# Reviewing a nanobody interface with a BrnT family toxin

## The starting design

The target is a BrnT family toxin from Hyphomicrobiales, possibly a single domain of it, and the binder is a nanobody (VHH).

Target sequence: MQHKYTWDEPKRVSNIEKHGIDFQDAVEVFSDPDALSFRSSAEHNEDRYLTIGRCNGRVITVVFTWRDEAIRLISARAARKEERQRYGP

Starting design: QVQLQESGGGLVQAGGSLRLSCKASGITVRGAPNTWYRQAPGKERELVALILQNDFKDTVDSVKGRFTISRDNVQNTVYLEMNNLKPEDTAVYYCNALIFRSGASYWGQGTQVTVSS

Predicted structure:
Amino acid sequence: MQHKYTWDEPKRVSNIEKHGIDFQDAVEVFSDPDALSFRSSAEHNEDRYLTIGRCNGRVITVVFTWRDEAIRLISARAARKEERQRYGP
Amino acid sequence: QVQLQESGGGLVQAGGSLRLSCKASGITVRGAPNTWYRQAPGKERELVALILQNDFKDTVDSVKGRFTISRDNVQNTVYLEMNNLKPEDTAVYYCNALIFRSGASYWGQGTQVTVSS
């Protein structure tokens, strides 16, 4: 296993268009020791997780799953006000 | 150079307990997601437990209530406490330290757990 982060490439492109965030940059949240993580709502056959963390000096929210021995990114967006308040300064 | 060293495996009777340790060097366990995987002979390696930066923890259904992942940031060590062990838990257990800017992950060499009936 050489890559620990994966994603659907069309989704990576659309995420840049919609949110201005590239998955390649968004993975920085997983190196943020102050990140907050939660279980997200999920279908029966795959759990999803949510991490609120810092990326390029801003607080973002990344939705992901654990798949094929990797973190598979599903979406990345700017953190909402409540999520920023939970994260802190 | 990142290194992970598993220890604490062995032979145990069904119903018994073991605590696995994963000592890390060259990386801080606090700053990264950490996982335990296991691989039984002839099977694919499977996720067992994960721990994220804020100590959020999850385990797979087959071990829920029996296994607990934790970490000690002072000792830079990740643990897997296994209780009420069953023969189907027999496997080589690997710790994995996920994450770095490069997208690489790091694996230990594994520790054998054998549960006899």

Numbering runs sequentially along each chain, not by an antibody scheme. All structures here are predicted, and each effect on binding is a computed judgement of the modelled interface, not a measurement.

The binder surrounds target Trp66 with Pro33 and Thr35 from CDR1, Leu50 and Leu52 from CDR2, and framework Tyr37 and Leu47. CDR2 also covers the target stretch from Phe30 to Arg39, while CDR3 lies along target Lys4. Binder Arg30, Arg45 and Asp58 form salt bridges with target Asp34, Glu69 and Arg39, respectively.

Every swap is in the binder, and each variant is compared with its parent, the best design up to that point.

## Around target Trp66 and Arg39

The first variant puts lysine in place of Thr35 in CDR1 and alanine in place of Gly103 in CDR3, and predicted affinity decreases sharply. In the parent, Thr35 rests against target Trp66 and Gly103 makes a backbone hydrogen bond with target Lys4. The variant has no reliable modelled placement. A long, charged side chain may fit poorly beside the tryptophan, but the swaps cannot be separated.

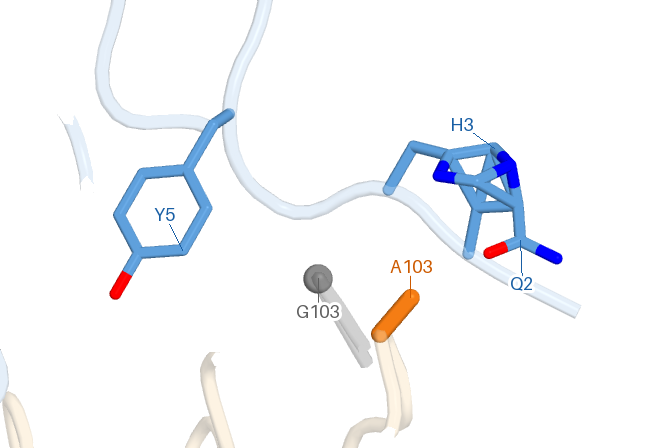
Alanine in place of Gly103 near target Gln2, His3 and Tyr5, with the old side chain gray, the new one orange and target residues blue. Only one of the repeated predictions is pictured each time, with dashes for its possible hydrogen bonds; only those that persist from model to model count as bonds in the text.

Valine in place of Leu52 in CDR2 is predicted to be deleterious. Leucine reaches target Ser37 and Trp66, whereas valine keeps only Ser37, and binder Pro33 also loses target Phe30. The shorter side chain probably leaves the space beside the tryptophan underfilled.

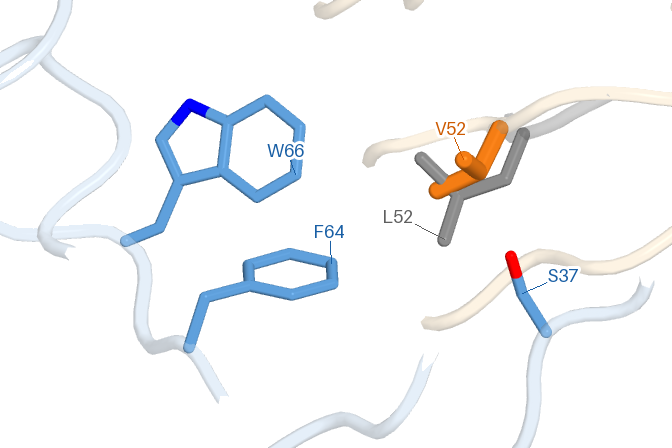
Valine in place of Leu52, with target Ser37, Phe64 and Trp66.

With isoleucine in place of Phe56 in CDR2, the predicted effect is negative. The ring spans target Ser37, Phe38, Arg39 and Tyr49, of which isoleucine retains only Ser37. Binder Phe100 gains target Val27 and Glu28, but Leu52 and Gln53 lose target Trp66 and Ala35, respectively. A flat ring seems to cover this strand surface better than a branched chain.

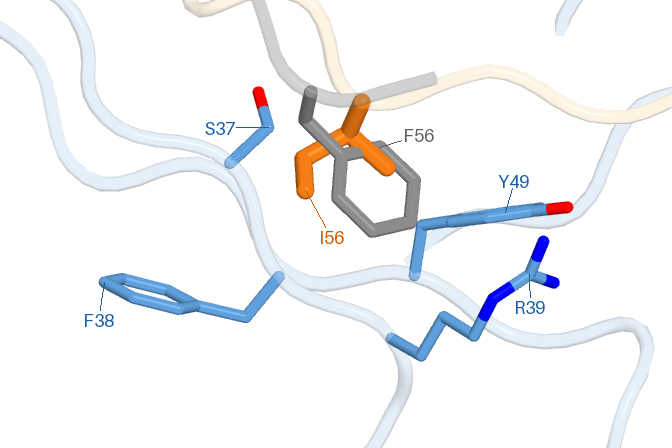
Isoleucine in place of Phe56, with target Ser37, Phe38, Arg39 and Tyr49.

Aspartate in place of Pro33 in CDR1 is predicted to be strongly deleterious. Proline sits against target Phe30 and Trp66, and with aspartate the complex cannot be modelled with confidence. Burying a carboxylate between aromatic rings would strip its water without supplying a charged partner.

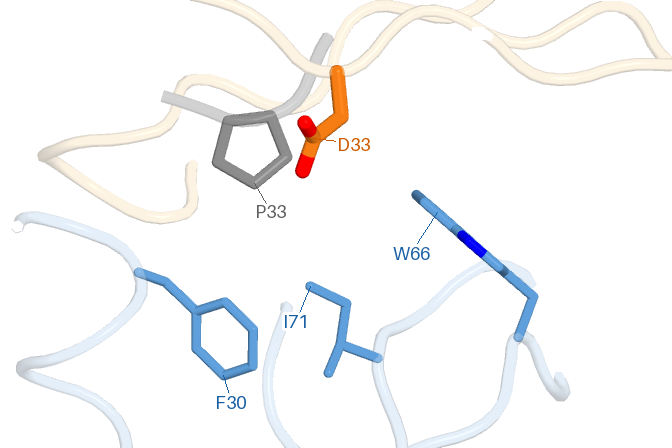
Aspartate in place of Pro33, with target Phe30, Trp66 and Ile71.

Tyrosine in place of Phe56, together with tyrosine in place of Gly103, is predicted to be neutral. Tyr56 keeps target Arg39 and Tyr49 but gives up Ser37 and Phe38. Tyr103 preserves the backbone bond to target Lys4 and adds contact with target Tyr5, while binder Ser105 leaves Lys4. Gains and losses may cancel, and the parent stays.

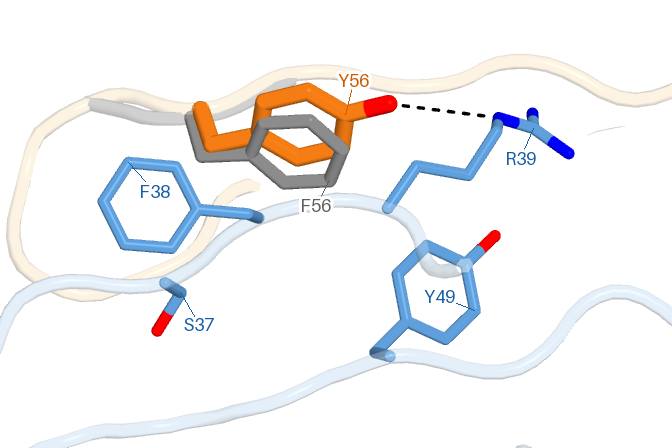
Tyrosine in place of Phe56, with target Ser37, Phe38, Arg39 and Tyr49.

For tryptophan in place of Asp58 in CDR2 plus aspartate in place of Gly103, the predicted effect is strongly negative. No dependable binding mode emerges. Although close to target Asp47, Asp58 pairs with target Arg39 and hydrogen-bonds to target Tyr49. Losing that arrangement is a plausible cause, though the CDR3 swap may contribute.

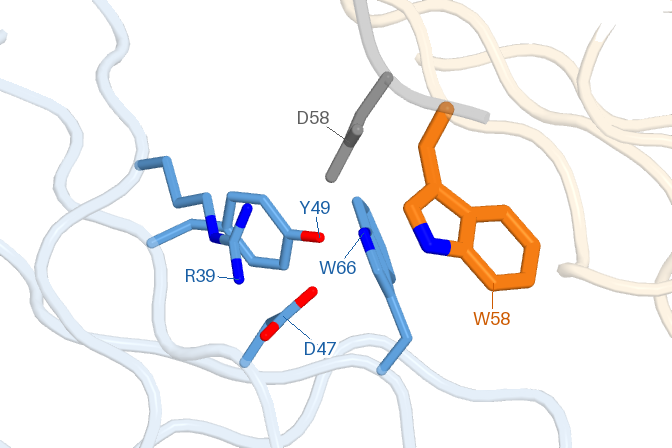
Tryptophan in place of Asp58, with target Arg39, Asp47, Tyr49 and Trp66.

## Along target Lys4 and Phe30

Predicted affinity decreases with arginine in place of Leu98 in CDR3. Leucine lies against target Lys4 and Ile71. Arginine keeps only Lys4, and binder Leu52 slips off target Trp66. The swap trades a hydrophobic contact for a positive charge near a lysine, which may explain the decline.

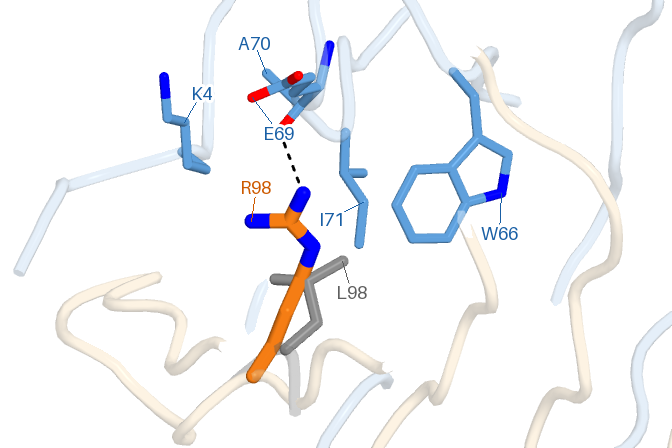
Arginine in place of Leu98, with target Lys4, Trp66, Glu69 and Ile71.

Valine in place of Gln53 in CDR2 is predicted to be beneficial. Glutamine hydrogen-bonds to the backbone of target Phe30 and Asp32 and touches Phe30 and Ala35. Valine instead nestles against target Phe30, Ser31 and Pro33. Neighbouring binder Asn54 gains contact with target Pro33 and Ala35, including a hydrogen bond to the Ala35 backbone.

The closer fit of this loop apparently outweighs the lost glutamine bonds and other losses: binder Arg30's salt bridge, binder Pro33's contact with target Phe30, and Leu52's with target Ser37. This variant becomes the parent.

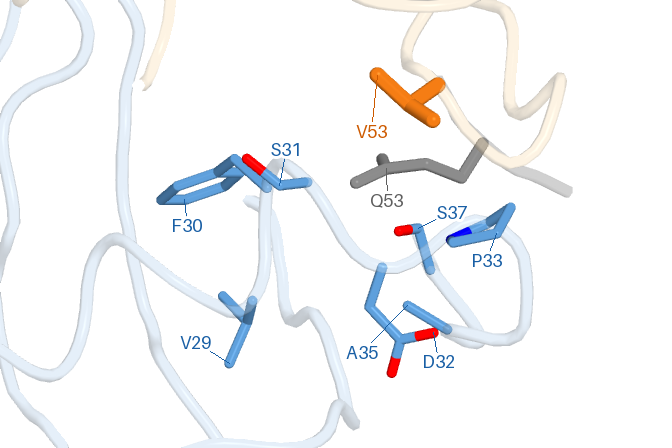
Valine in place of Gln53, with target Phe30, Ser31, Asp32, Pro33 and Ala35.

Valine in place of Ala104 in CDR3 leaves predicted affinity essentially unchanged. Alanine only grazes target Lys4, and valine reaches target Met1. Contact with a chain end, often a mobile region, may be worth little. The swap is not kept.

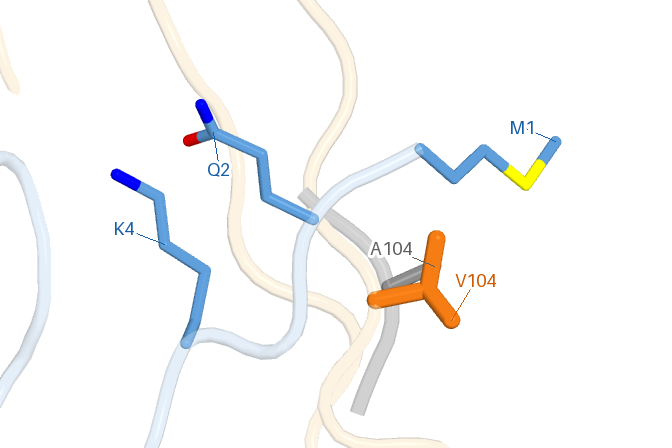
Valine in place of Ala104, with target Met1, Gln2 and Lys4.

Predicted affinity increases with isoleucine in place of Pro33 and glutamate in place of Gly103. In this parent, proline only skims target Phe30, Trp66 and Ile71, whereas isoleucine settles against both aromatic rings. Glu103, like the glycine, just brushes the target's N-terminal segment, and binder Leu98 loses target Ile71. Better hydrophobic filling is a reasonable explanation, but neither swap is tested alone. Both are carried forward.

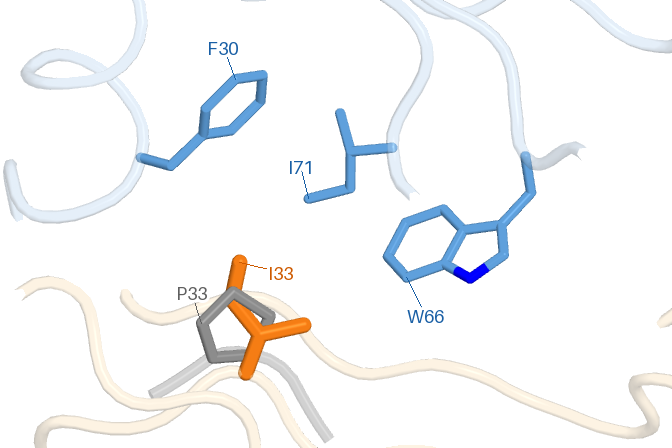
Isoleucine in place of Pro33, with target Phe30, Trp66 and Ile71.

## The target's strands and N-terminal edge

Tryptophan in place of Leu52, paired with aspartate in place of Ser102 in CDR3, has a strongly negative predicted effect. Leu52 lightly touches target Ser37, Thr51, Phe64 and Trp66, and Ser102 has a backbone-mediated hydrogen bond to target Lys4. The variant's position on the target is uncertain. Tryptophan may overfill a space that valine underfills, though Asp102 could also be responsible.

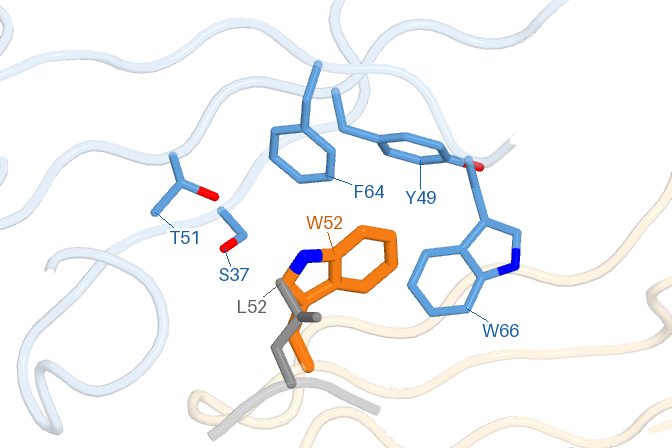
Tryptophan in place of Leu52, with target Ser37, Thr51, Phe64 and Trp66.

With phenylalanine in place of Thr35, predicted affinity decreases steeply. Both residues contact target Trp66, but binder Ile33 now loses its own contact with that ring. Crowding is a likely reason, and would also fit the earlier lysine variant.

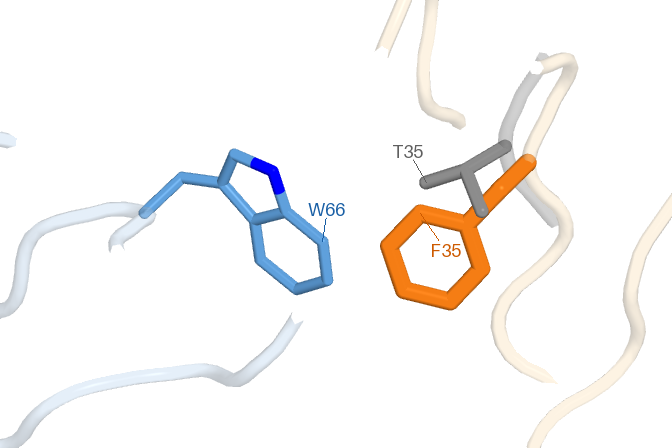
Phenylalanine in place of Thr35, with target Trp66.

Serine in place of Ala104 is predicted to be neutral. Alanine has no consistent target contact in this parent, and serine merely brushes target Gln2. As with valine, the position looks peripheral, and alanine stays.

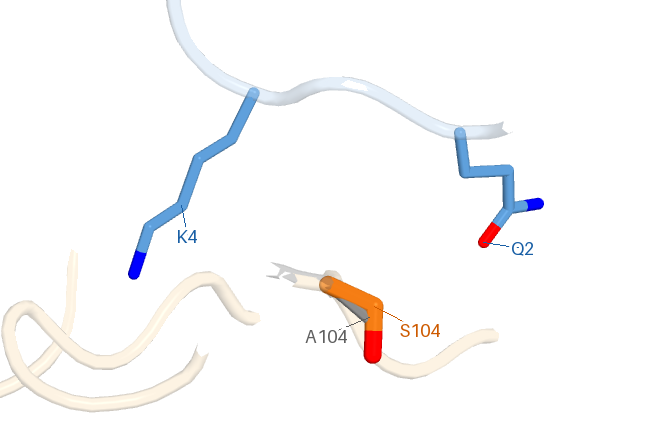
Serine in place of Ala104, with target Gln2 and Lys4.

Arginine in place of Phe56 is predicted to be highly deleterious. The ring's coverage of target Ser37 through Arg39 and Tyr49 gives way to a complex with no trustworthy geometry. Arginine removes the aromatic surface and would probably put a positive charge beside target Arg39.

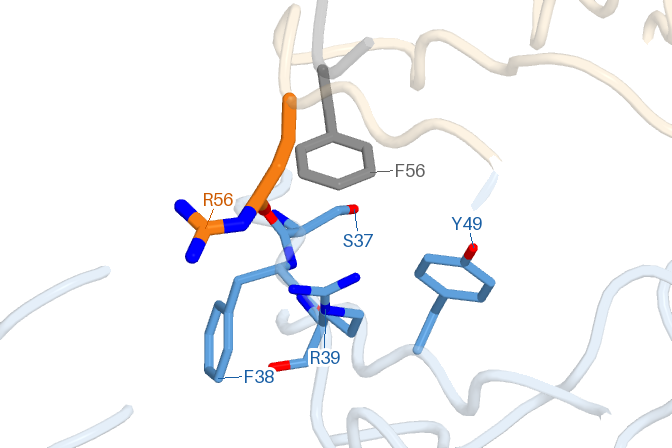
Arginine in place of Phe56, with target Ser37, Phe38, Arg39 and Tyr49.

## The target's Phe30 to Ser37 stretch and its surroundings

The predicted effect of phenylalanine in place of Asn54 in CDR2, with glutamine in place of Ala104, is strongly negative. Asn54 fits against target Pro33 and Ala35 and hydrogen-bonds to Ser37 and the Ala35 backbone, while Ala104 has no steady partner. The variant is not convincingly docked. Phenylalanine cannot make those side-chain bonds and position 104 has been tolerant, so suspicion falls on Phe54, without proof.

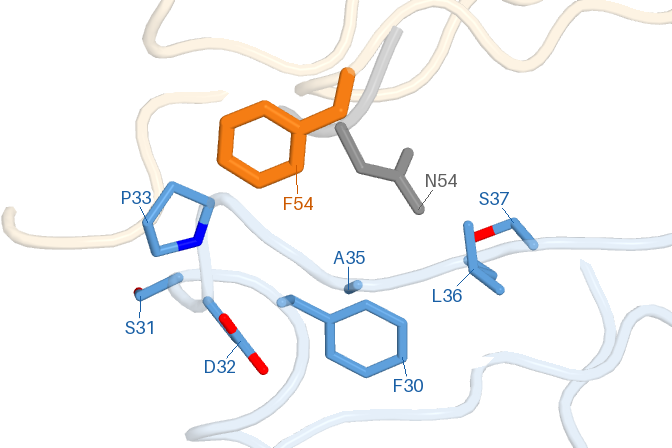
Phenylalanine in place of Asn54, with target Pro33, Ala35, Leu36 and Ser37.

Tyrosine in place of Ile33, combined with phenylalanine in place of Asn54, makes predicted affinity decrease greatly. The model finds no secure arrangement. Tyrosine may be too bulky for isoleucine's place against target Phe30 and Trp66, but the loss of Asn54's hydrogen bonds, shared with the previous variant, could be enough.

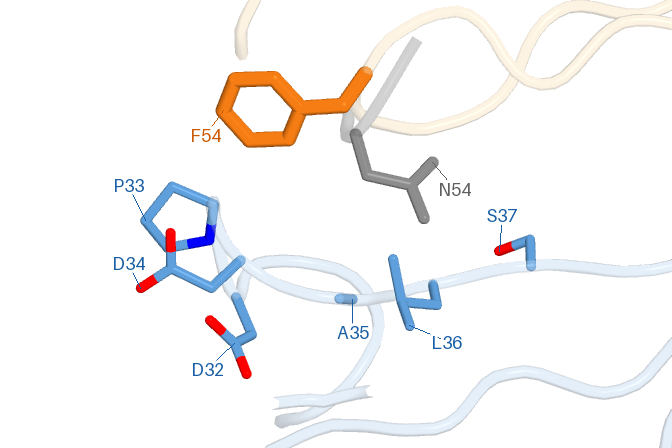
Phenylalanine in place of Asn54, with target Asp32, Pro33, Ala35 and Ser37.

Aspartate in place of Leu50 in CDR2 is predicted to be severely deleterious. Leucine leans on target Trp66, and the variant cannot be placed reliably. As at binder position 33, a carboxylate seems ill suited to the surface around this ring.

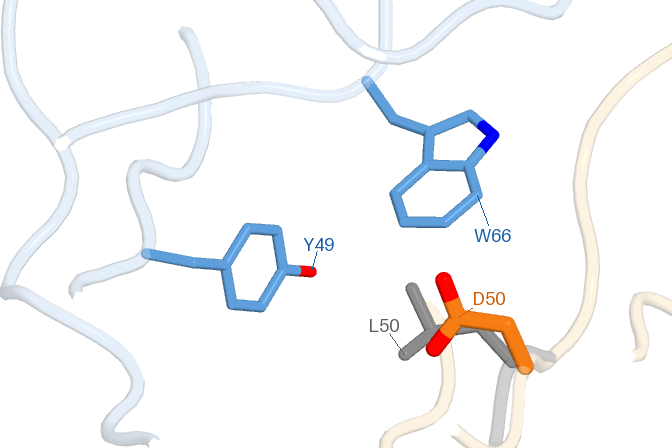
Aspartate in place of Leu50, with the variant laid onto the parent's pose beside target Tyr49 and Trp66.

For proline in place of Phe100 in CDR3, the predicted effect is positive. Phenylalanine lies on target Val27, Glu28 and Ser31. Proline contacts target Phe30 and Ser31 and gains a backbone-mediated hydrogen bond to target Tyr5, which binder Glu103 now also touches. The compact, rigid residue may hold the loop in a better-fitting shape. The swap is kept.

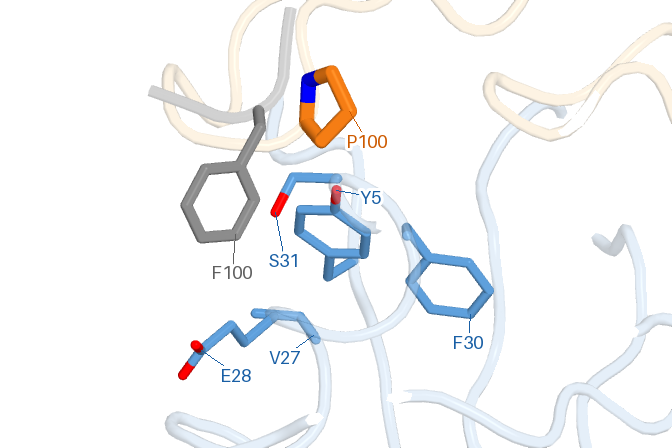
Proline in place of Phe100, with target Tyr5, Val27, Glu28, Phe30 and Ser31.

## The resulting design

The best design overall carries Ile33, Val53, Pro100 and Glu103. Its interface is modelled with confidence, and its predicted affinity is far higher than the starting design's.

Final design: QVQLQESGGGLVQAGGSLRLSCKASGITVRGAINTWYRQAPGKERELVALILVNDFKDTVDSVKGRFTISRDNVQNTVYLEMNNLKPEDTAVYYCNALIPRSEASYWGQGTQVTVSS

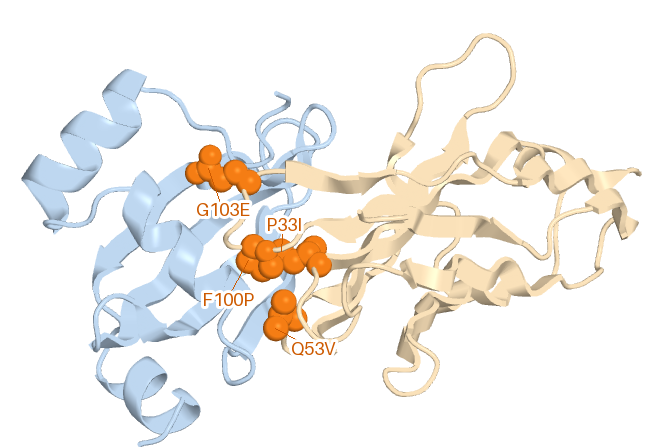
The whole final complex, with the target pale blue, the binder pale orange and side chains that differ from the start as orange spheres.

## What this target wants

The predictions favor closely fitted, uncharged side chains around target Trp66 and Phe30: binder Ile33 (introduced together with Glu103), a small Thr35, and leucines at 50 and 52. In CDR2 they favor valine at 53 against target Pro33, and an aromatic ring at 56 over target Arg39 and Tyr49. Polar Asn54 and acidic Asp58 look worth keeping for their hydrogen bonds and salt bridge, although both were replaced only in paired swaps. In CDR3, the predictions favor hydrophobic Leu98 and compact Pro100, while position 104 accepts valine or serine without gain. The framework contacts with target Trp66 and Glu69 remain untested.

The predictions argue against aspartate at binder positions 33 and 50, arginine at 56 and 98, a bulky ring at 35, and trimming Leu52 to valine or Phe56 to isoleucine.